Mutating a minibinder against a GIY-YIG domain-containing protein

The starting design was an 88-residue helical minibinder that lay with its second and third helices against a GIY-YIG domain-containing protein from Actinomycetes. All structures and outcomes described here were predicted by computation and judged at the interface, not measured.

Target sequence: MVDLETPHDTSARLEAYQDVEGLAEWSPWAPFAEALPWAPRLPGVYLFREHDTHRIRYLGMAGERGGGGRPQGLYGGLSVHRTGTGVMSGFAEAALDRALADPAWVEARLGRLRAGHPGRTRDWARDAVLRLAPEVSWTACHERADARHLEVQVDALLRPFGLWNR

Starting binder sequence: MLREELSKLLKKFKDEGAKGEPINDGFASELEDLFGDDMSKELVKAKHKVIFKAFSMALKKDYSEEAKEELKELGDKLVDIKEELDNQ

Binder residues Phe13, Ile23, Phe27, Ala28, Ala54, Phe55 and Ala58 gathered around the target's Trp38. Nearby, the binder's Ser29 and Glu32 hydrogen-bonded to target Arg41, while its third helix ran across target residues 25 to 30 and 138 to 142. Each mutant was made from the best design so far, the current lead, and compared with it.

The first mutant, Glu32Lys, scored below the starting design. The glutamate, in the second helix, had rested on target Pro40 and hydrogen-bonded to the backbone of target Arg41. Lysine kept no lasting contact, probably because it could not accept that bond and brought a positive charge toward the arginine.

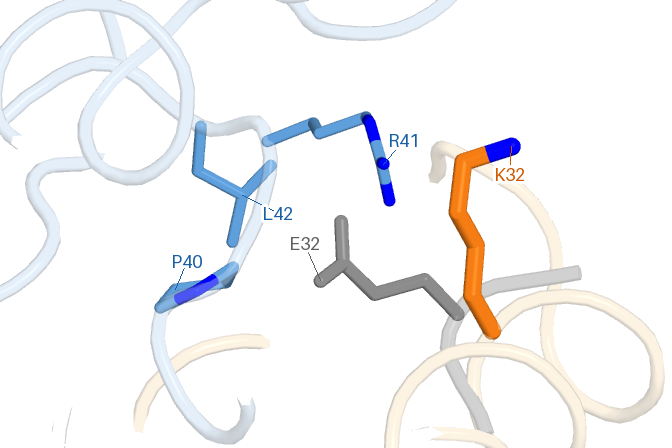
Glu32Lys near Pro40, Arg41 and Leu42, with the old side chain gray, the new one orange and target residues blue. These views use one predicted model apiece and draw its polar contacts as dashes; the discussion ignores those that don't recur across predictions.

Phe13Tyr, in the first helix, came out level in the prediction. Either ring lay against target Trp38, and the added hydroxyl found no partner on the target. The binder's Phe55 gained a contact with target Ser27, but the current lead stayed unchanged.

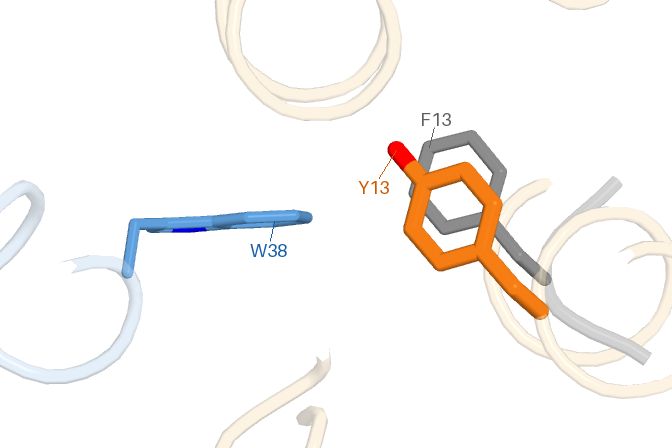
Phe13Tyr beside target Trp38.

Ile23Ser was computed to be favorable and became the current lead. This loop position gave up its contact with target Trp38, and the neighboring Asn24 met the indole instead. A smaller residue may have let the loop settle differently. The contacts did not fully explain the gain, since the binder's His48 also lost its hydrogen bond to the backbone of target Ala140.

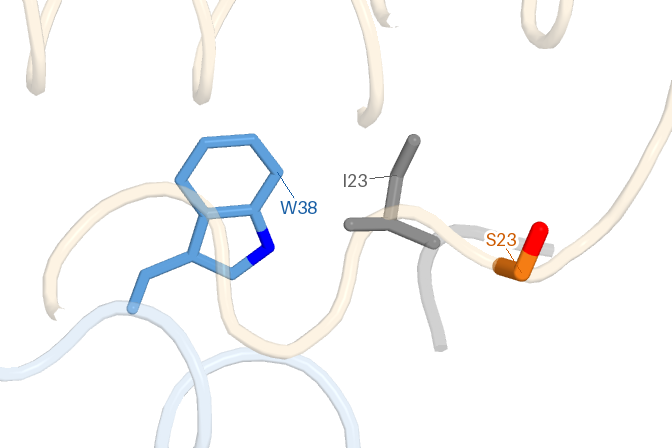
Ile23Ser beside target Trp38.

Ser40Thr scored about the same as the current lead and was not kept. Both small hydroxyl side chains only grazed target His142 from a binder loop, so the extra methyl group apparently had little to work with.

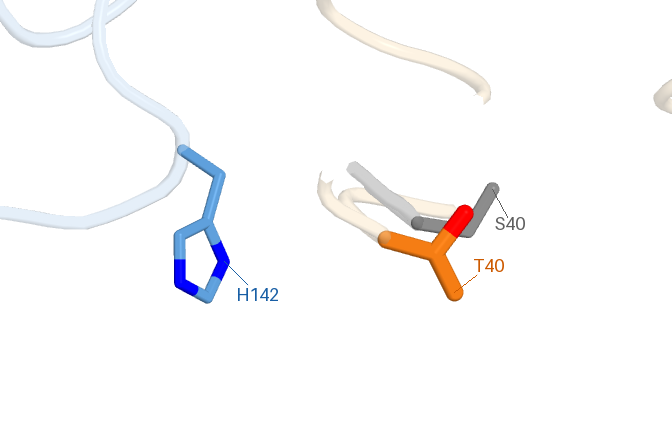
Ser40Thr beside target His142.

With Phe52Ile, the design came out far behind in the prediction. The phenylalanine, in the third helix, had covered target Glu25, Trp26 and Ser27, and the mutant could not be placed reliably on the target. In this design, the broad ring may have been needed to steady the docking.

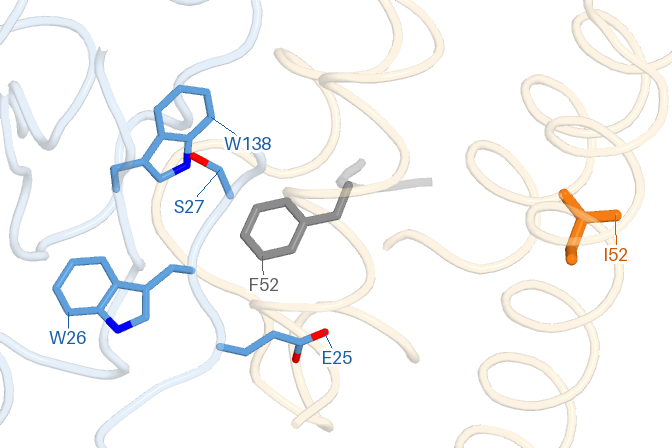
Phe52Ile laid onto the earlier design's pose, with target Glu25, Trp26, Ser27 and Trp138.

Ser29Trp was superior by the score and was carried forward. Serine, in the second helix, had offered only a hydrogen bond to target Arg41. Tryptophan lay against target Arg41 and Tyr75 and hydrogen-bonded to the backbone of target Ala39, while its own backbone bonded to Arg41. An indole suits both arginine and aromatic neighbors, which probably explained the gain. The binder's Phe52 also picked up target Trp138.

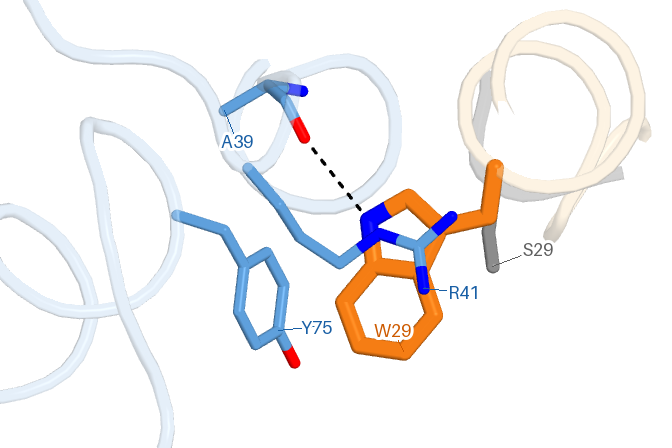
Ser29Trp with target Ala39, Arg41 and Tyr75.

The mutation Lys49Glu was computed to be unfavorable. Lysine had reached from the third helix to target Glu25, and its replacement put two negative charges close together. Repulsion was the likely cost.

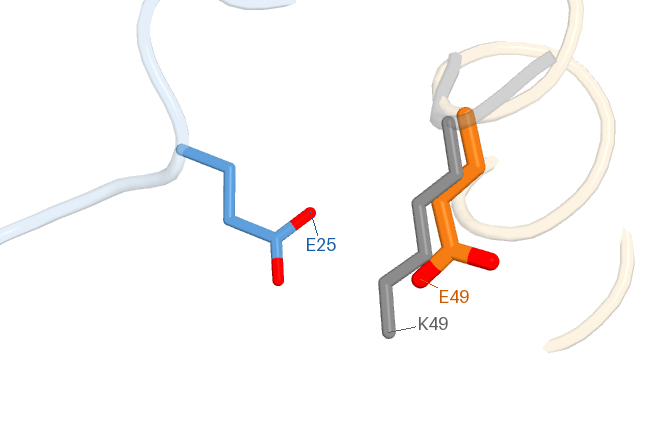
Lys49Glu beside target Glu25.

Ala28Val scored above the current lead and replaced it. Alanine, in the second helix, had touched only target Trp38, whereas valine reached target Pro40 as well. Its extra methyl groups seemed to fill the nonpolar space between the two rings, outweighing the loss of the contact between binder Phe52 and target Trp138.

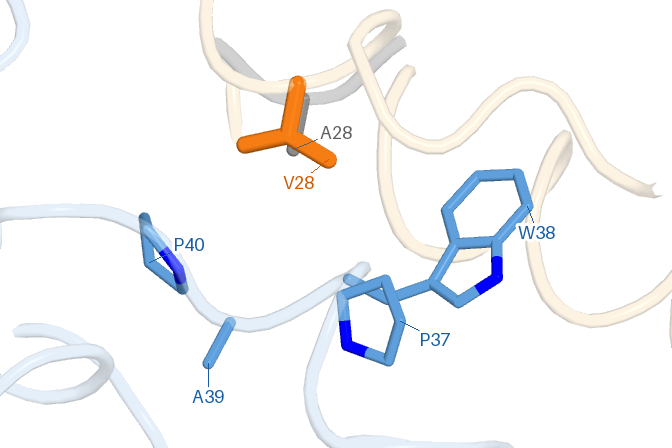
Ala28Val with target Pro37, Trp38, Ala39 and Pro40.

Glu32Asp proved inferior by the score. By now the glutamate lay along target Pro40 and Arg41, bonding to the arginine's backbone and forming a salt bridge with its side chain. Aspartate, one methylene shorter, kept only the salt bridge, and the binder's Trp29 lost its backbone bond to Arg41. Together with the lysine mutant, this suggested that the position needed both negative charge and reach.

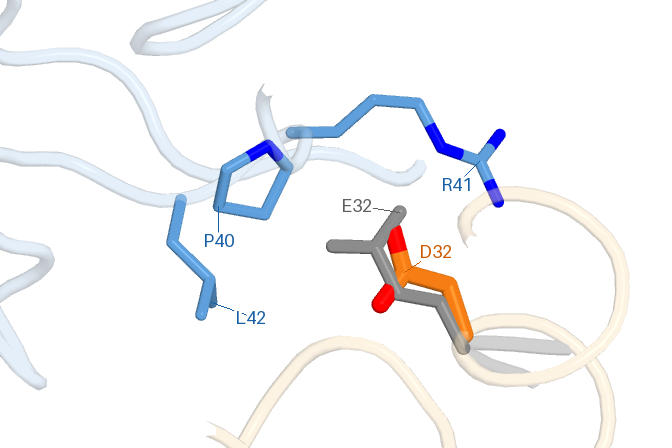
Glu32Asp with target Pro40, Arg41 and Leu42.

The Ile51Tyr mutant came out behind in the prediction. Isoleucine, in the third helix, had only brushed target Trp38 and Pro40. Tyrosine met Pro40 more fully, and binder Trp29 regained its bond to target Ala39, although binder Glu32 no longer lay along target Arg41. The bulky ring may have crowded the site, but the contacts gave no clear cause.

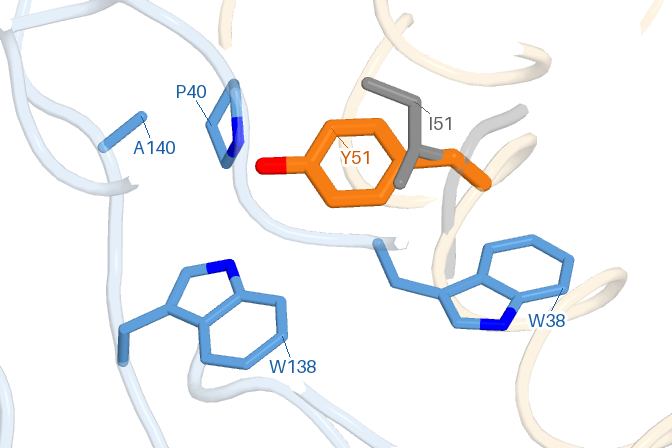
Ile51Tyr with target Trp38, Pro40, Trp138 and Ala140.

Phe55Ala scored far below the current lead. From the third helix, the phenyl ring had filled a largely nonpolar hollow lined by target Pro28, Ala30, Ala35, Trp38 and Trp138. Alanine reached only Trp38. The binder also lost the contacts of Met39 with target Leu42 and of Ala54 with target Trp38, along with the salt bridge from Lys49 to target Glu25. Such widespread losses suggested that the ring anchored the whole helix.

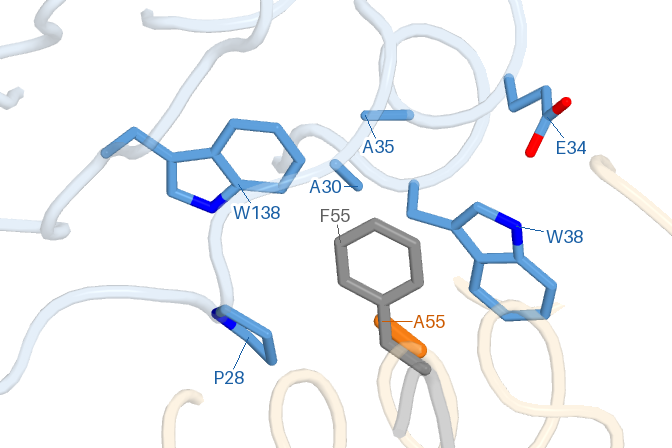
Phe55Ala with target Pro28, Ala30, Glu34, Ala35, Trp38 and Trp138.

Ile51Ala made no real difference to the score, so isoleucine was retained. Alanine still skimmed target Trp38 but no longer reached Pro40, suggesting that the larger side chain had contributed little. Here too, binder Glu32 ceased to lie along target Arg41, so that loss alone was unlikely to explain the tyrosine's penalty.

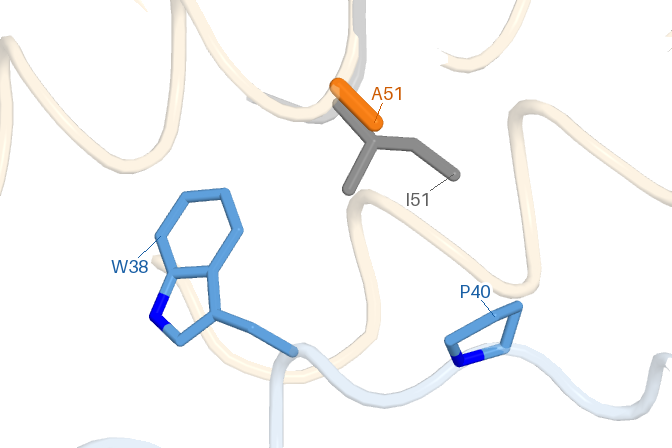
Ile51Ala with target Trp38 and Pro40.

His48Phe was computed to be strongly unfavorable. Histidine, in the third helix, had sat against target Ala140, and with phenylalanine the prediction found no dependable docking arrangement. A somewhat larger ring unable to form hydrogen bonds may have been ill suited to the polar groups of this target strand.

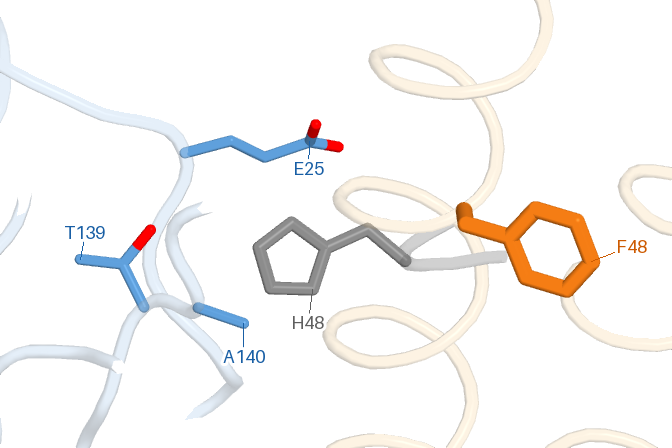
His48Phe laid onto the earlier design's pose, with target Glu25, Thr139 and Ala140.

Trp29Asp came out behind the current lead in the prediction. The indole had spread over target Arg41, Pro71 and Tyr75. Aspartate traded that surface for a salt bridge to Arg41, while binder Glu32 lost its own bridge to the same arginine and binder Leu59 left target Pro28. The new charge apparently just displaced an existing partner.

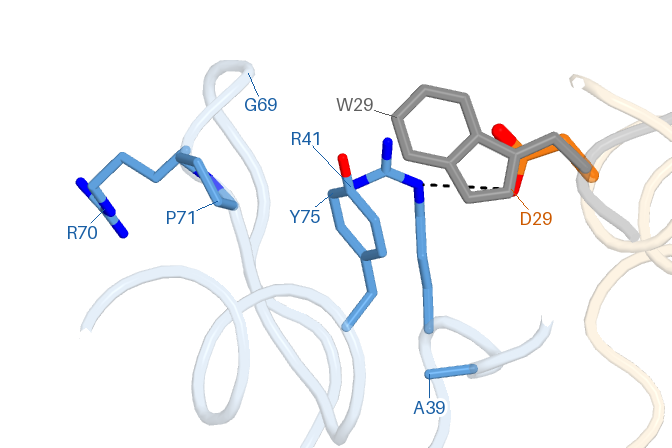
Trp29Asp with target Ala39, Arg41, Pro71 and Tyr75.

Lys49Pro was far inferior by the score. The lysine had formed a salt bridge with target Glu25, and the proline mutant yielded no trustworthy model of the complex. Besides removing the charge, proline lacks a backbone amide hydrogen and probably distorted the third helix.

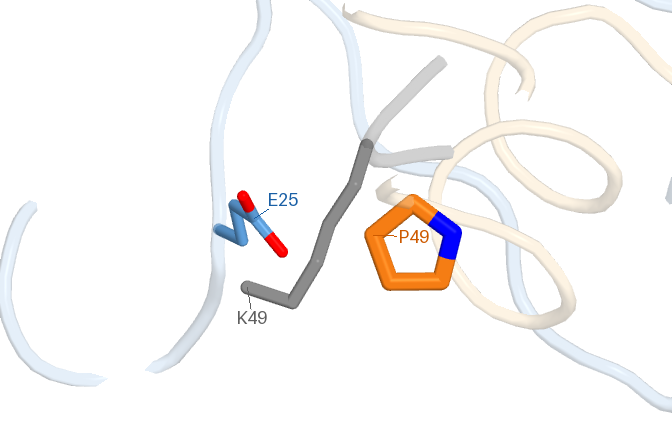
Lys49Pro laid onto the earlier design's pose, with target Glu25.

Phe52Ile, made again in the current lead, scored above it and was kept. Isoleucine touched only target Ser27, where phenylalanine had also covered Glu25 and Trp26. However, binder His48 now hydrogen-bonded to target Thr139 and the backbone of target Glu25, and binder Lys49 lay against Glu25. The smaller side chain may have let these neighbors approach. Since the earlier attempt the binder had acquired Trp29 and Val28, which perhaps held it firmly enough to spare the ring, although their separate roles in the reversal were not tested.

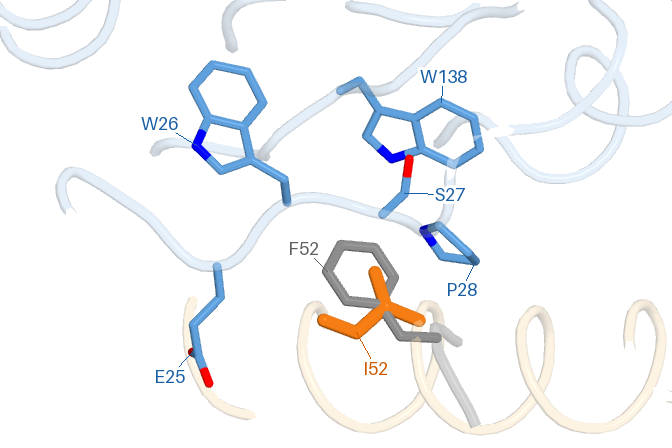
Phe52Ile with target Glu25, Trp26, Ser27, Pro28 and Trp138.

This mutant was the best design overall, combining Ile23Ser, Ala28Val, Ser29Trp and Phe52Ile. It came out far ahead of the start in the prediction, with a confidently modelled interface.

Final binder sequence: MLREELSKLLKKFKDEGAKGEPSNDGFVWELEDLFGDDMSKELVKAKHKVIIKAFSMALKKDYSEEAKEELKELGDKLVDIKEELDNQ

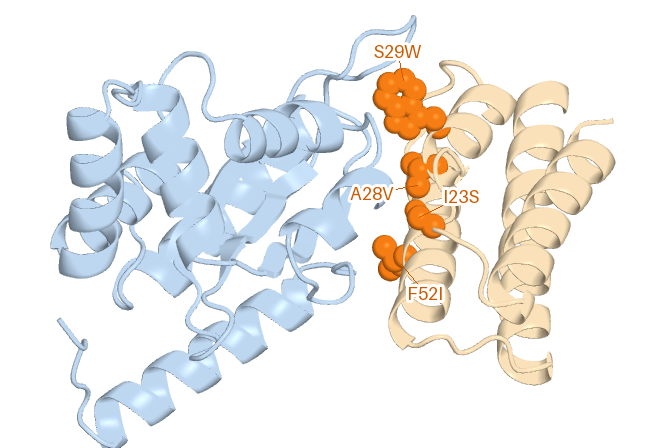
The final complex, with the target pale blue, the binder pale orange and side chains that differ from the start as orange spheres.

Against this target, the predictions favored a nonpolar core around its Trp38, with a large aromatic at binder position 55 and valine at 28 reaching toward target Pro40. Target Arg41 was best served by tryptophan at binder position 29 and a full-length glutamate at 32. Along the binder's third helix, they favored histidine at 48 against the target's strand and lysine at 49 opposite target Glu25. Serine was preferred to isoleucine at 23, and isoleucine to phenylalanine at 52 only once Val28 and Trp29 were present. Positions 13 and 40 tolerated conservative changes, and 51 tolerated a smaller side chain. The changes to avoid were emptying the hollow at 55, shortening the side chain or reversing the charge at 32, exchanging the indole at 29 for an acid, and placing phenylalanine at 48, glutamate or proline at 49, or tyrosine at 51.